User: The target is a class I SAM-dependent methyltransferase.

Target sequence: MAQDPEKFDSAMATWQEWQDAPWGRLRYTLAEANLVRHLDEGSGGGPLRILDLAGGDGGDALRLAARGHHVTVVDLAPAMLAAAEARAVERGLADRVSCLLSDVHALPAEIADGGFDVVLCHNLLQYVDDVPGTLATALAPLKEGGLFSVMAINRHSAPLNVAVRQLDPAAALVALDGDRLRNEMFDSELTLHTAEEIMPVLGELGCREVRHYGIRSFCDYLTDDARKYDPAYYADLERLELATTARAPYMHTARLFQLTARKGPAS

Starting nanobody, numbered sequentially along the chain: QVQLVESGGGLVQPGGRLRLSCAASGFDLSFYGVQWYRQSPGTERELVAAIGISPSRTDYGDSVKGRFTISRDNAKTTVYLEMNSLKPEDTATYYCSAFRDLDSYWGRGTQVTVSS

A model of the two together, with the target as the first chain:
């Protein structure tokens, strides 16, 4: 997520179009499906308090609020939060979605000590230098035994995406060792990560029951984008993605990875 | 061959007009947002205009608002930049960039020179 409010505001309309495209829809559908696997374990099915760090215009938050949960969206971009509020009103979810204009590294005390049932850290790590420090900060508002979800761009997908989309093996070879990606939508440089780099950090921070999911394990490698707008084709693609999100080896080269974990006892 | 190609640049007098085109080969531009940038020697790249997948979703830099118009023809999978009332300050290499989600393409640029 871009953290330059001026540049981000100019890209807002384009961002909303991309969220409604097949690849955007799949990113949110898969994230929700993977979270739902774990949500019923924590509180007997009652409403949960969820913190969505760098949650943008509420793509994850609104889906979880529609399931009855209470979600606080934190973001640095005023235009993103205004969009999240407008979408919440439009969908009758305004009493379940709260927005907070804040840096995730400087959360107000009532949030940082808030004892949330779930914390989401989706597509934030690409923008930070101190990954372990950011993850520690993200875990602080989560209650003991609470559910943590982190999602980031998968470095392993970069050479495959270049090879398939650009038909250029030399460029793919360069991408094989690259750890950066330019995000033109938000005019930002992103640092690429891998699930196998992040999983040990979560363990060292006391997390348990870490699960690895792939987000868009096939979609981005199917290059006929027009067909993805056909409802029958999309339905098959969605079923394929749901069937492979937790299935090795397919999840390991997905466009993004999602890790879920439970916060362990304080030591 | 997968590429994004700009055309339509050239030399024009102050007050003149030009139309730049941005066309894709090897992929379908109609699924991409498109931005025009410009860069003069010794300066950083400046965002000039942007268009979403929907032709009605446009945005402009302050220095060109009211003079430049970005548009797209999805049947031709081409994006245009109509440049009117050109000034010497508009002299630059103009680049188009196509993007969606995390994927992007850049053209090599086309030179626009506004000089009497």
């Amino acid at each position: 997520m871009a953290q330059d409010p001026e540049k981000f505001d100019s890209a807002m309309a384009t961002w909303q179009e991309w969220q409604d495209a097949p690849w955007g829809r799949l990113r949110y559908t898969l994230a929700e499906a993977n979270l739902v696997r774990h949500l019923d374990e924590g509180s007997g099915g009652g409403p949960l308090r969820i913190l969505d760090l760098a949650g943008g215009d509420g793509g994850d938050a609104l889906r979880l609020a529609a399931r009855g949960h209470h979600v606080t969206v934190v973001d640095l971009a005023p235009a993103m939060l205004a969009a999240a509020e407008a979408r919440a009103v439009e969908r009758g979810l305004a009493d379940r979605v709260s927005c907070l204009l804040s840096d995730v590294h400087a959360l107000p005390a009532e949030i940082a000590d808030g004892g949330f049932d779930v914390v989401l850290c989706h597509n934030l790590l690409q923008y930070v230098d101190d990954v372990p420090g950011t993850l520690a900060t993200a875990l602080a508002p989560l209650k003991e035994g609470g559910l943590f979800s982190v999602m980031a761009i998968n470095r392993h997908s970069a050479p495959l995406n270049v090879a398939v989309r650009q038909l250029d093996p030399a460029a793919a070879l360069v991408a094989l060792d690259g750890d950066r990606l330019r995000n033109e939508m938000f005019d930002s440089e992103l640092t690429l990560h891998t699930a196998e780099e992040i999983m040990p950090v979560l363990g060292e921070l006391g997390c348990r029951e870490v699960r690895h999911y792939g987000i868009r394990s096939f979609c981005d490698y199917l290059t006929d984008d027009a067909r993805k707008y056909d409802p029958a084709y999309y339905a098959d693609l969605e079923r394929l993605e749901l069937a492979t999100t937790a299935r090795a080896p397919y999840m390991h080269t997905a466009r993004l990875f999602q890790l879920t974990a439970r916060k362990g006892p304080a030591s | 061959q997968v590429q994004l190609v700009e055309s339509g640049g050239g030399l024009v007098q102050p007050g003149g007009r030009l139309r730049l085109s941005c066309a894709a080969s090897g992929f379908d531009l109609s699924f991409y947002g498109v931005q025009w940038y410009r860069q003069s020697p010794g300066t950083e790249r400046e965002l000039v205009a942007a268009i979403g997948i929907s032709p009605s979703r446009t945005d402009y830099g302050d220095s060109v608002k009211g003079r430049f118009t970005i548009s797209r023809d999805n049947a031709k999978t081409t994006v245009y930049l109509e440049m009117n009332s050109l000034k010497p300050e508009d002299t630059a290499t103009y680049y188009c960039s196509a993007f969606r989600d995390l994927d992007s393409y850049w053209g090599r640029g086309t030179q626009v020179t506004v000089s009497s």

Model: All the structures and binding effects discussed here are computed predictions, not measurements.

User: What does p.Ser54Gln do in the binder's CDR2?

Model: Predicted binding is essentially unchanged. Binder residue 54 hydrogen-bonds to target Glu17 through its backbone, which serine and glutamine do equally well. The starting design stays.

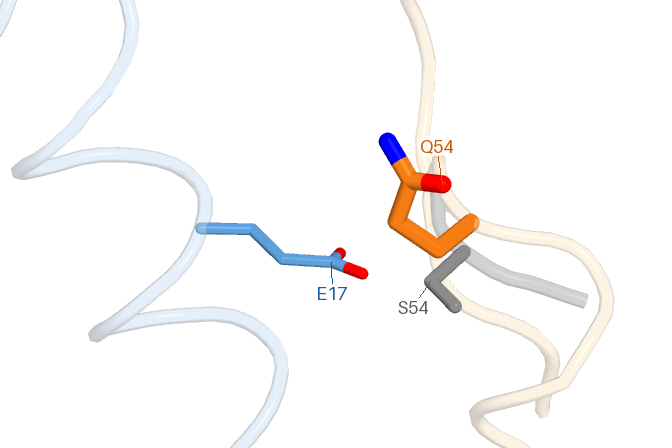
The p.Ser54Gln site beside target Glu17, with the old side chain gray, the new one orange and target residues blue. Only one of the repeated predictions is pictured each time, with dashes for its possible hydrogen bonds; only those that persist from model to model count as bonds in the text.

User: And p.Arg57Asn, in the same loop?

Model: That is expected to help, and this mutant becomes the best design so far. Arginine forms a salt bridge with target Glu17 and touches Ala13, hydrogen-bonding to its backbone. Asparagine instead hydrogen-bonds to target Thr14 and Glu17. A short, neutral amide may fit this helix face well enough to outweigh the lost charge pair.

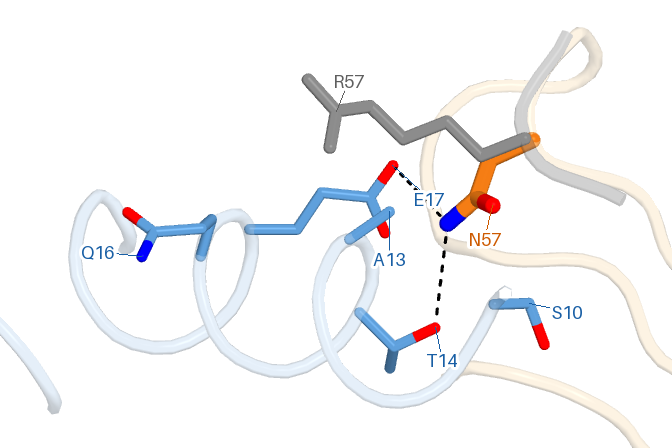
The p.Arg57Asn site with target Ala13, Thr14 and Glu17.

User: What about p.Asp101Trp in CDR3?

Model: Predicted binding is stronger, so Trp101 is carried forward. The aspartate touches target Trp18 and pairs with Arg216, but also lies near the negatively charged Asp220. Tryptophan settles against target Trp15, Trp18, Asn123 and Leu256. This largely nonpolar patch probably suits a broad aromatic ring better than a small acid.

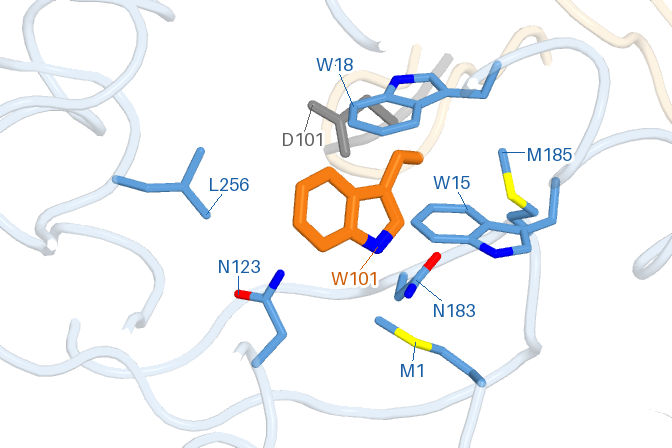
The p.Asp101Trp site among target Trp15, Trp18, Asn123 and Leu256.

User: How does p.Asp59Tyr fare in CDR2?

Model: It makes little predicted difference and is not kept. Aspartate rests against target Ser10, whereas tyrosine reaches Asp4, Glu6 and Lys7 and hydrogen-bonds to Asp4. Binder Asn57 also gains a hydrogen bond to target Ser10, and binder Lys65 a salt bridge to Glu6. Extra contacts evidently do not guarantee a gain.

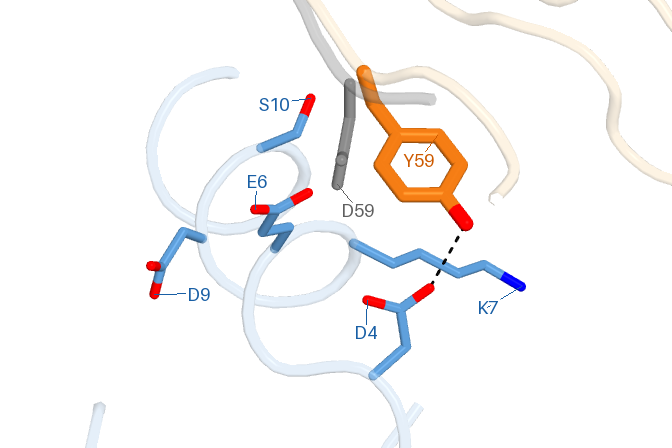
The p.Asp59Tyr site with target Asp4, Glu6, Lys7 and Ser10.

User: What happens with p.Asp103Asn in CDR3?

Model: Predicted binding is much weaker, so Asp103 stays. It hydrogen-bonds to target Asn161 and forms a salt bridge with Arg255, while asparagine manages only a hydrogen bond to Arg255. Losing the charge pair and the Asn161 bond may be costly in this version of the binder.

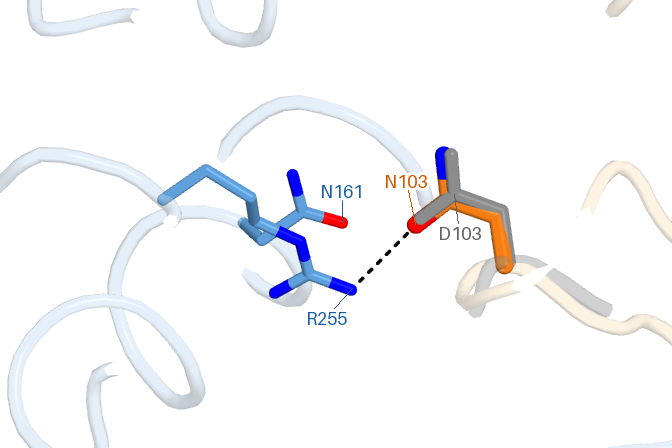
The p.Asp103Asn site with target Asn161 and Arg255.

User: Suppose p.Ala50Arg and p.Asp59Tyr go into CDR2 together?

Model: The pair is expected to help, and both join the best design so far. Binder Ala50 only grazes target Ser10, but the longer arginine hydrogen-bonds to the backbone of Lys7. Tyr59 makes the same contacts as before, and the Asn57 and Lys65 links return. Since tyrosine alone changes little, the gain appears to need Arg50, either by itself or in cooperation with Tyr59.

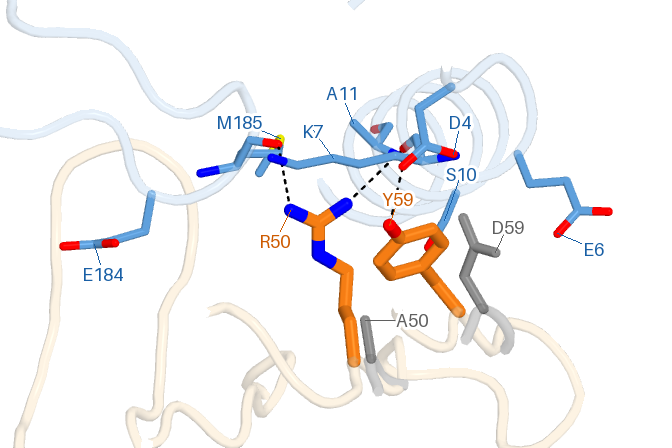
The p.Ala50Arg and p.Asp59Tyr sites with target Asp4, Glu6, Lys7 and Ser10.

User: What does p.Asp103Asn do in this new background?

Model: This time predicted binding is about level, and the mutation is not adopted. Asparagine again trades the target Asn161 bond and Arg255 salt bridge for one hydrogen bond to Arg255. It also removes a like charge near target Asp220, and binder Arg50 now touches Ala11. These small differences do not clearly explain the contrast with the earlier result, so the value of Asp103 seems to depend on context.

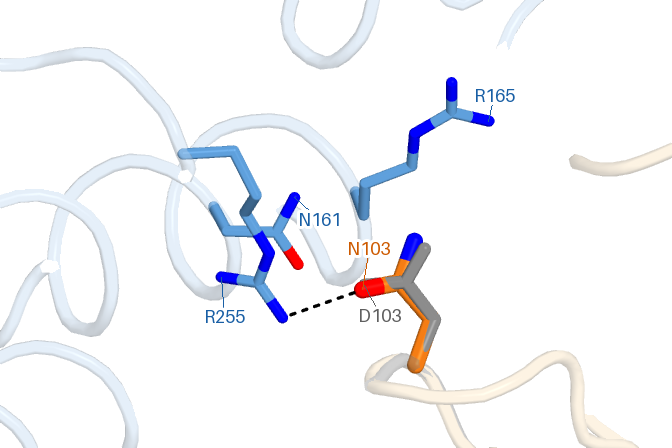
The p.Asp103Asn site with target Asn161, Arg165 and Arg255.

User: And p.Gly52Ser in CDR2?

Model: It is expected neither to help nor to hurt, so Gly52 remains. Glycine hardly reaches target Thr14 and Glu17, while serine touches the former and hydrogen-bonds to the latter. However, binder Asn57 loses its bonds to target Ser10 and Thr14, so gains and losses may cancel.

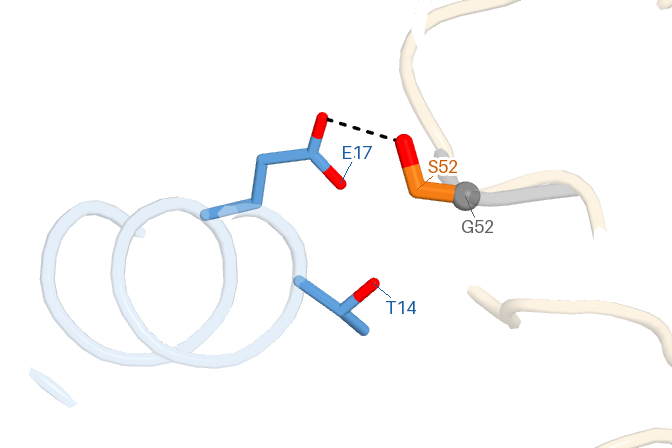
The p.Gly52Ser site with target Thr14 and Glu17.

User: What about p.Gly33Ala in CDR1, combined with p.Ser54Arg and p.Pro55Gly in CDR2?

Model: Predicted binding is stronger, and all three are carried forward. Their own contacts change little: binder Ala33 now brushes target Thr14, Arg54 keeps the backbone bond to Glu17, and position 55 has no lasting contact before or after. Elsewhere, binder Gln35 gains a hydrogen bond to target Glu184, and binder Arg50 switches from the backbone of Lys7 to that of Glu184. Binder Asn57 gains contact with target Ala13, while Phe99 leaves Thr14. The loops may be settling differently, but no single mutation can take the credit.

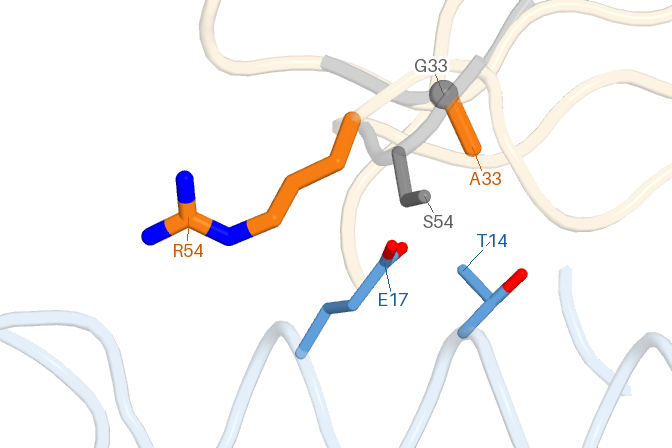
The p.Ser54Arg and p.Gly33Ala sites with target Thr14 and Glu17.

User: How do p.Gln35Tyr in CDR1 and p.Tyr59Trp in CDR2 fare together?

Model: They are expected to hurt, and neither is kept. Binder Tyr35 lies against target Glu184 without glutamine's hydrogen bond, and binder Arg50 loses its bond to that residue's backbone. Trp59 still hydrogen-bonds to target Asp4 and touches Glu6 and Lys7, but fits less closely against Asp4. Losing the polar links to Glu184 is a plausible cause, though the two mutations cannot be separated.

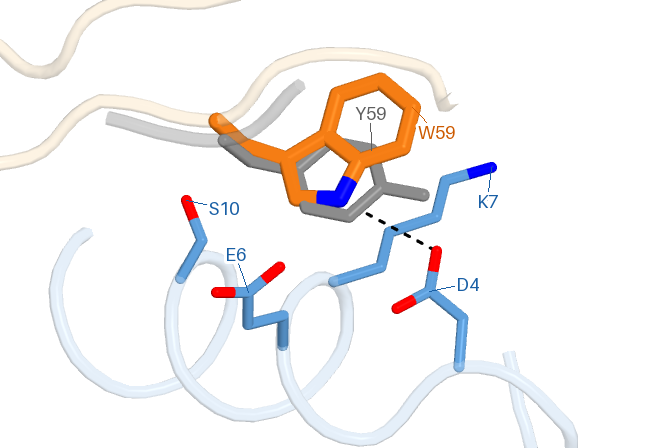
The p.Tyr59Trp site with target Asp4, Glu6, Lys7 and Ser10.

User: What does p.Arg100Ile do in CDR3?

Model: Predicted binding becomes far weaker, so Arg100 stays. Although near the positive target Arg165, the arginine lies against Trp18 and Trp23 and forms a salt bridge with Asp225. Isoleucine holds no stable contact, and the binder shifts on the target. Binder Phe31 leaves target Trp23, and Gln35 and Arg50 lose their bonds to Glu184. This suggests that Arg100 helps anchor the whole interface.

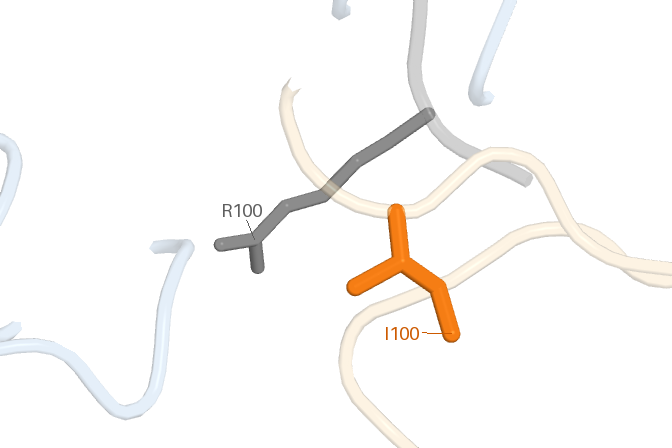
The p.Arg100Ile site, with the old binder laid onto the new pose and no target residue close enough to draw.

User: And p.Ile53Pro in CDR2?

Model: This mutant is expected to bind more weakly and is set aside. Binder Ile53 rests against target Glu17 and hydrogen-bonds to it through the backbone, whereas proline only skims Thr14 and Glu17. Proline has no backbone NH to donate and restricts the loop's shape, either of which could explain the loss. The Gln35 and Arg50 bonds to target Glu184 disappear too.

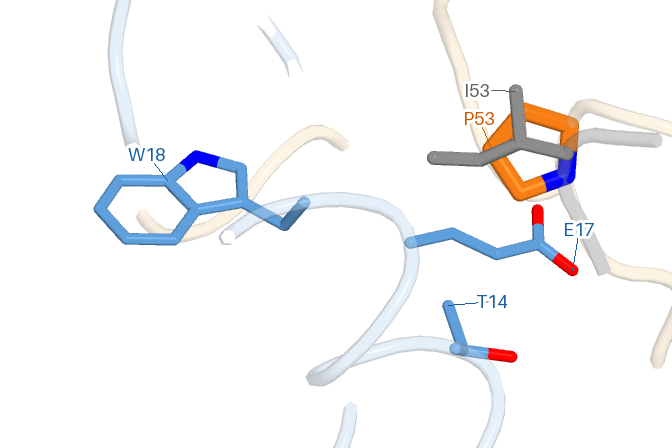
The p.Ile53Pro site with target Thr14, Glu17 and Trp18.

User: What about p.Arg100Leu?

Model: It is expected to hurt badly, so the arginine again stays. Leucine keeps contact with target Trp23 but loses Trp18 and the Asp225 salt bridge, and binder Trp101 slips away from target Trp15. Together with the isoleucine result, this implies that hydrophobic bulk cannot replace arginine's reach and positive charge.

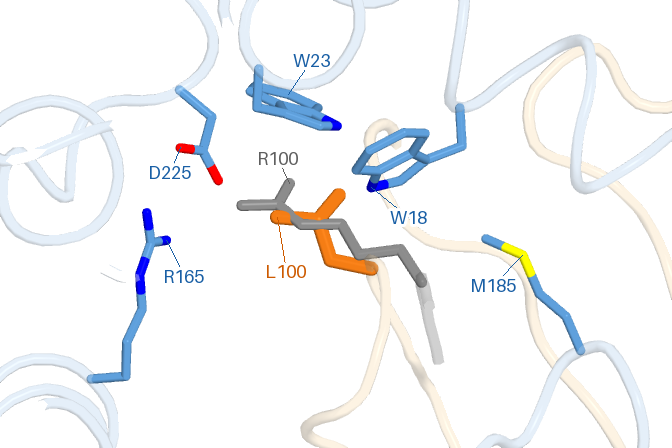
The p.Arg100Leu site with target Trp18, Trp23, Arg165 and Asp225.

User: And p.Trp101Gly?

Model: Predicted binding is weaker, and Trp101 is retained. Glycine gives up the ring's contacts with target Trp15, Trp18, Asn123 and Leu256, leaving only faint ones with Trp18 and Asn183. Like the comparison with aspartate, this suggests that filling the patch matters.

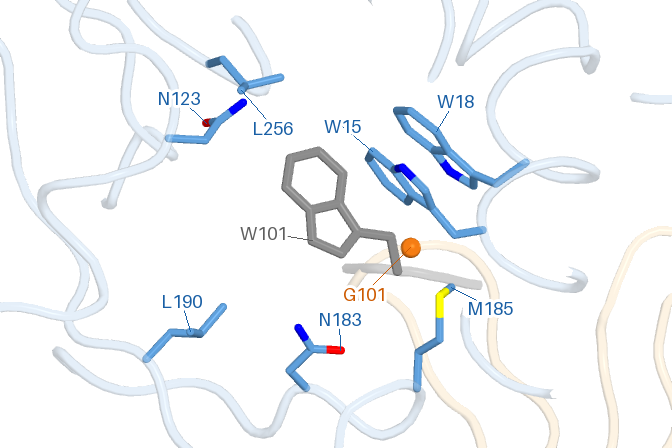
The p.Trp101Gly site with target Trp15, Trp18, Asn123, Asn183 and Leu256.

User: Which design is best overall?

Model: It is the one carrying p.Gly33Ala, p.Ala50Arg, p.Ser54Arg, p.Pro55Gly, p.Arg57Asn, p.Asp59Tyr and p.Asp101Trp. Its predicted binding is much stronger than the starting design's, and its interface is modelled with confidence.

Final sequence: QVQLVESGGGLVQPGGRLRLSCAASGFDLSFYAVQWYRQSPGTERELVARIGIRGSNTYYGDSVKGRFTISRDNAKTTVYLEMNSLKPEDTATYYCSAFRWLDSYWGRGTQVTVSS

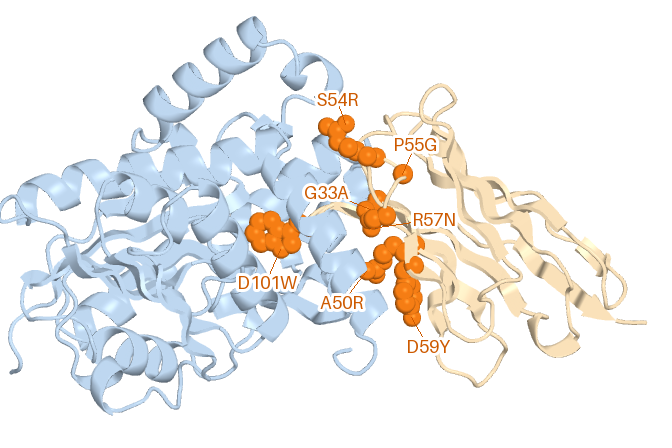
The whole final complex, with the target pale blue, the binder pale orange and side chains that differ from the start shown as orange spheres.

User: What does this target want from a binder?

Model: In CDR3, the predictions favor a long, positive side chain at 100, reaching past target Trp18 and Trp23 to Asp225, and a large aromatic at 101 against Trp15, Trp18 and Leu256. Aspartate is the safer choice at 103, facing target Arg255 and Asn161, though its importance varies. Binder Phe31, Phe99 and Leu102 supply further nonpolar contact, but no mutation tests them.

In CDR2, they favor a short amide at 57 and backbone hydrogen bonds from 53 and 54 to target Glu17. They also favor Arg50 paired with Tyr59, the tyrosine covering target Asp4, Glu6 and Lys7. Hydrogen bonds from binder Gln35 and Arg50 to target Glu184 appear worth preserving.

The predictions argue against isoleucine or leucine at 100, glycine or aspartate at 101, proline at 53, and Tyr35 combined with Trp59.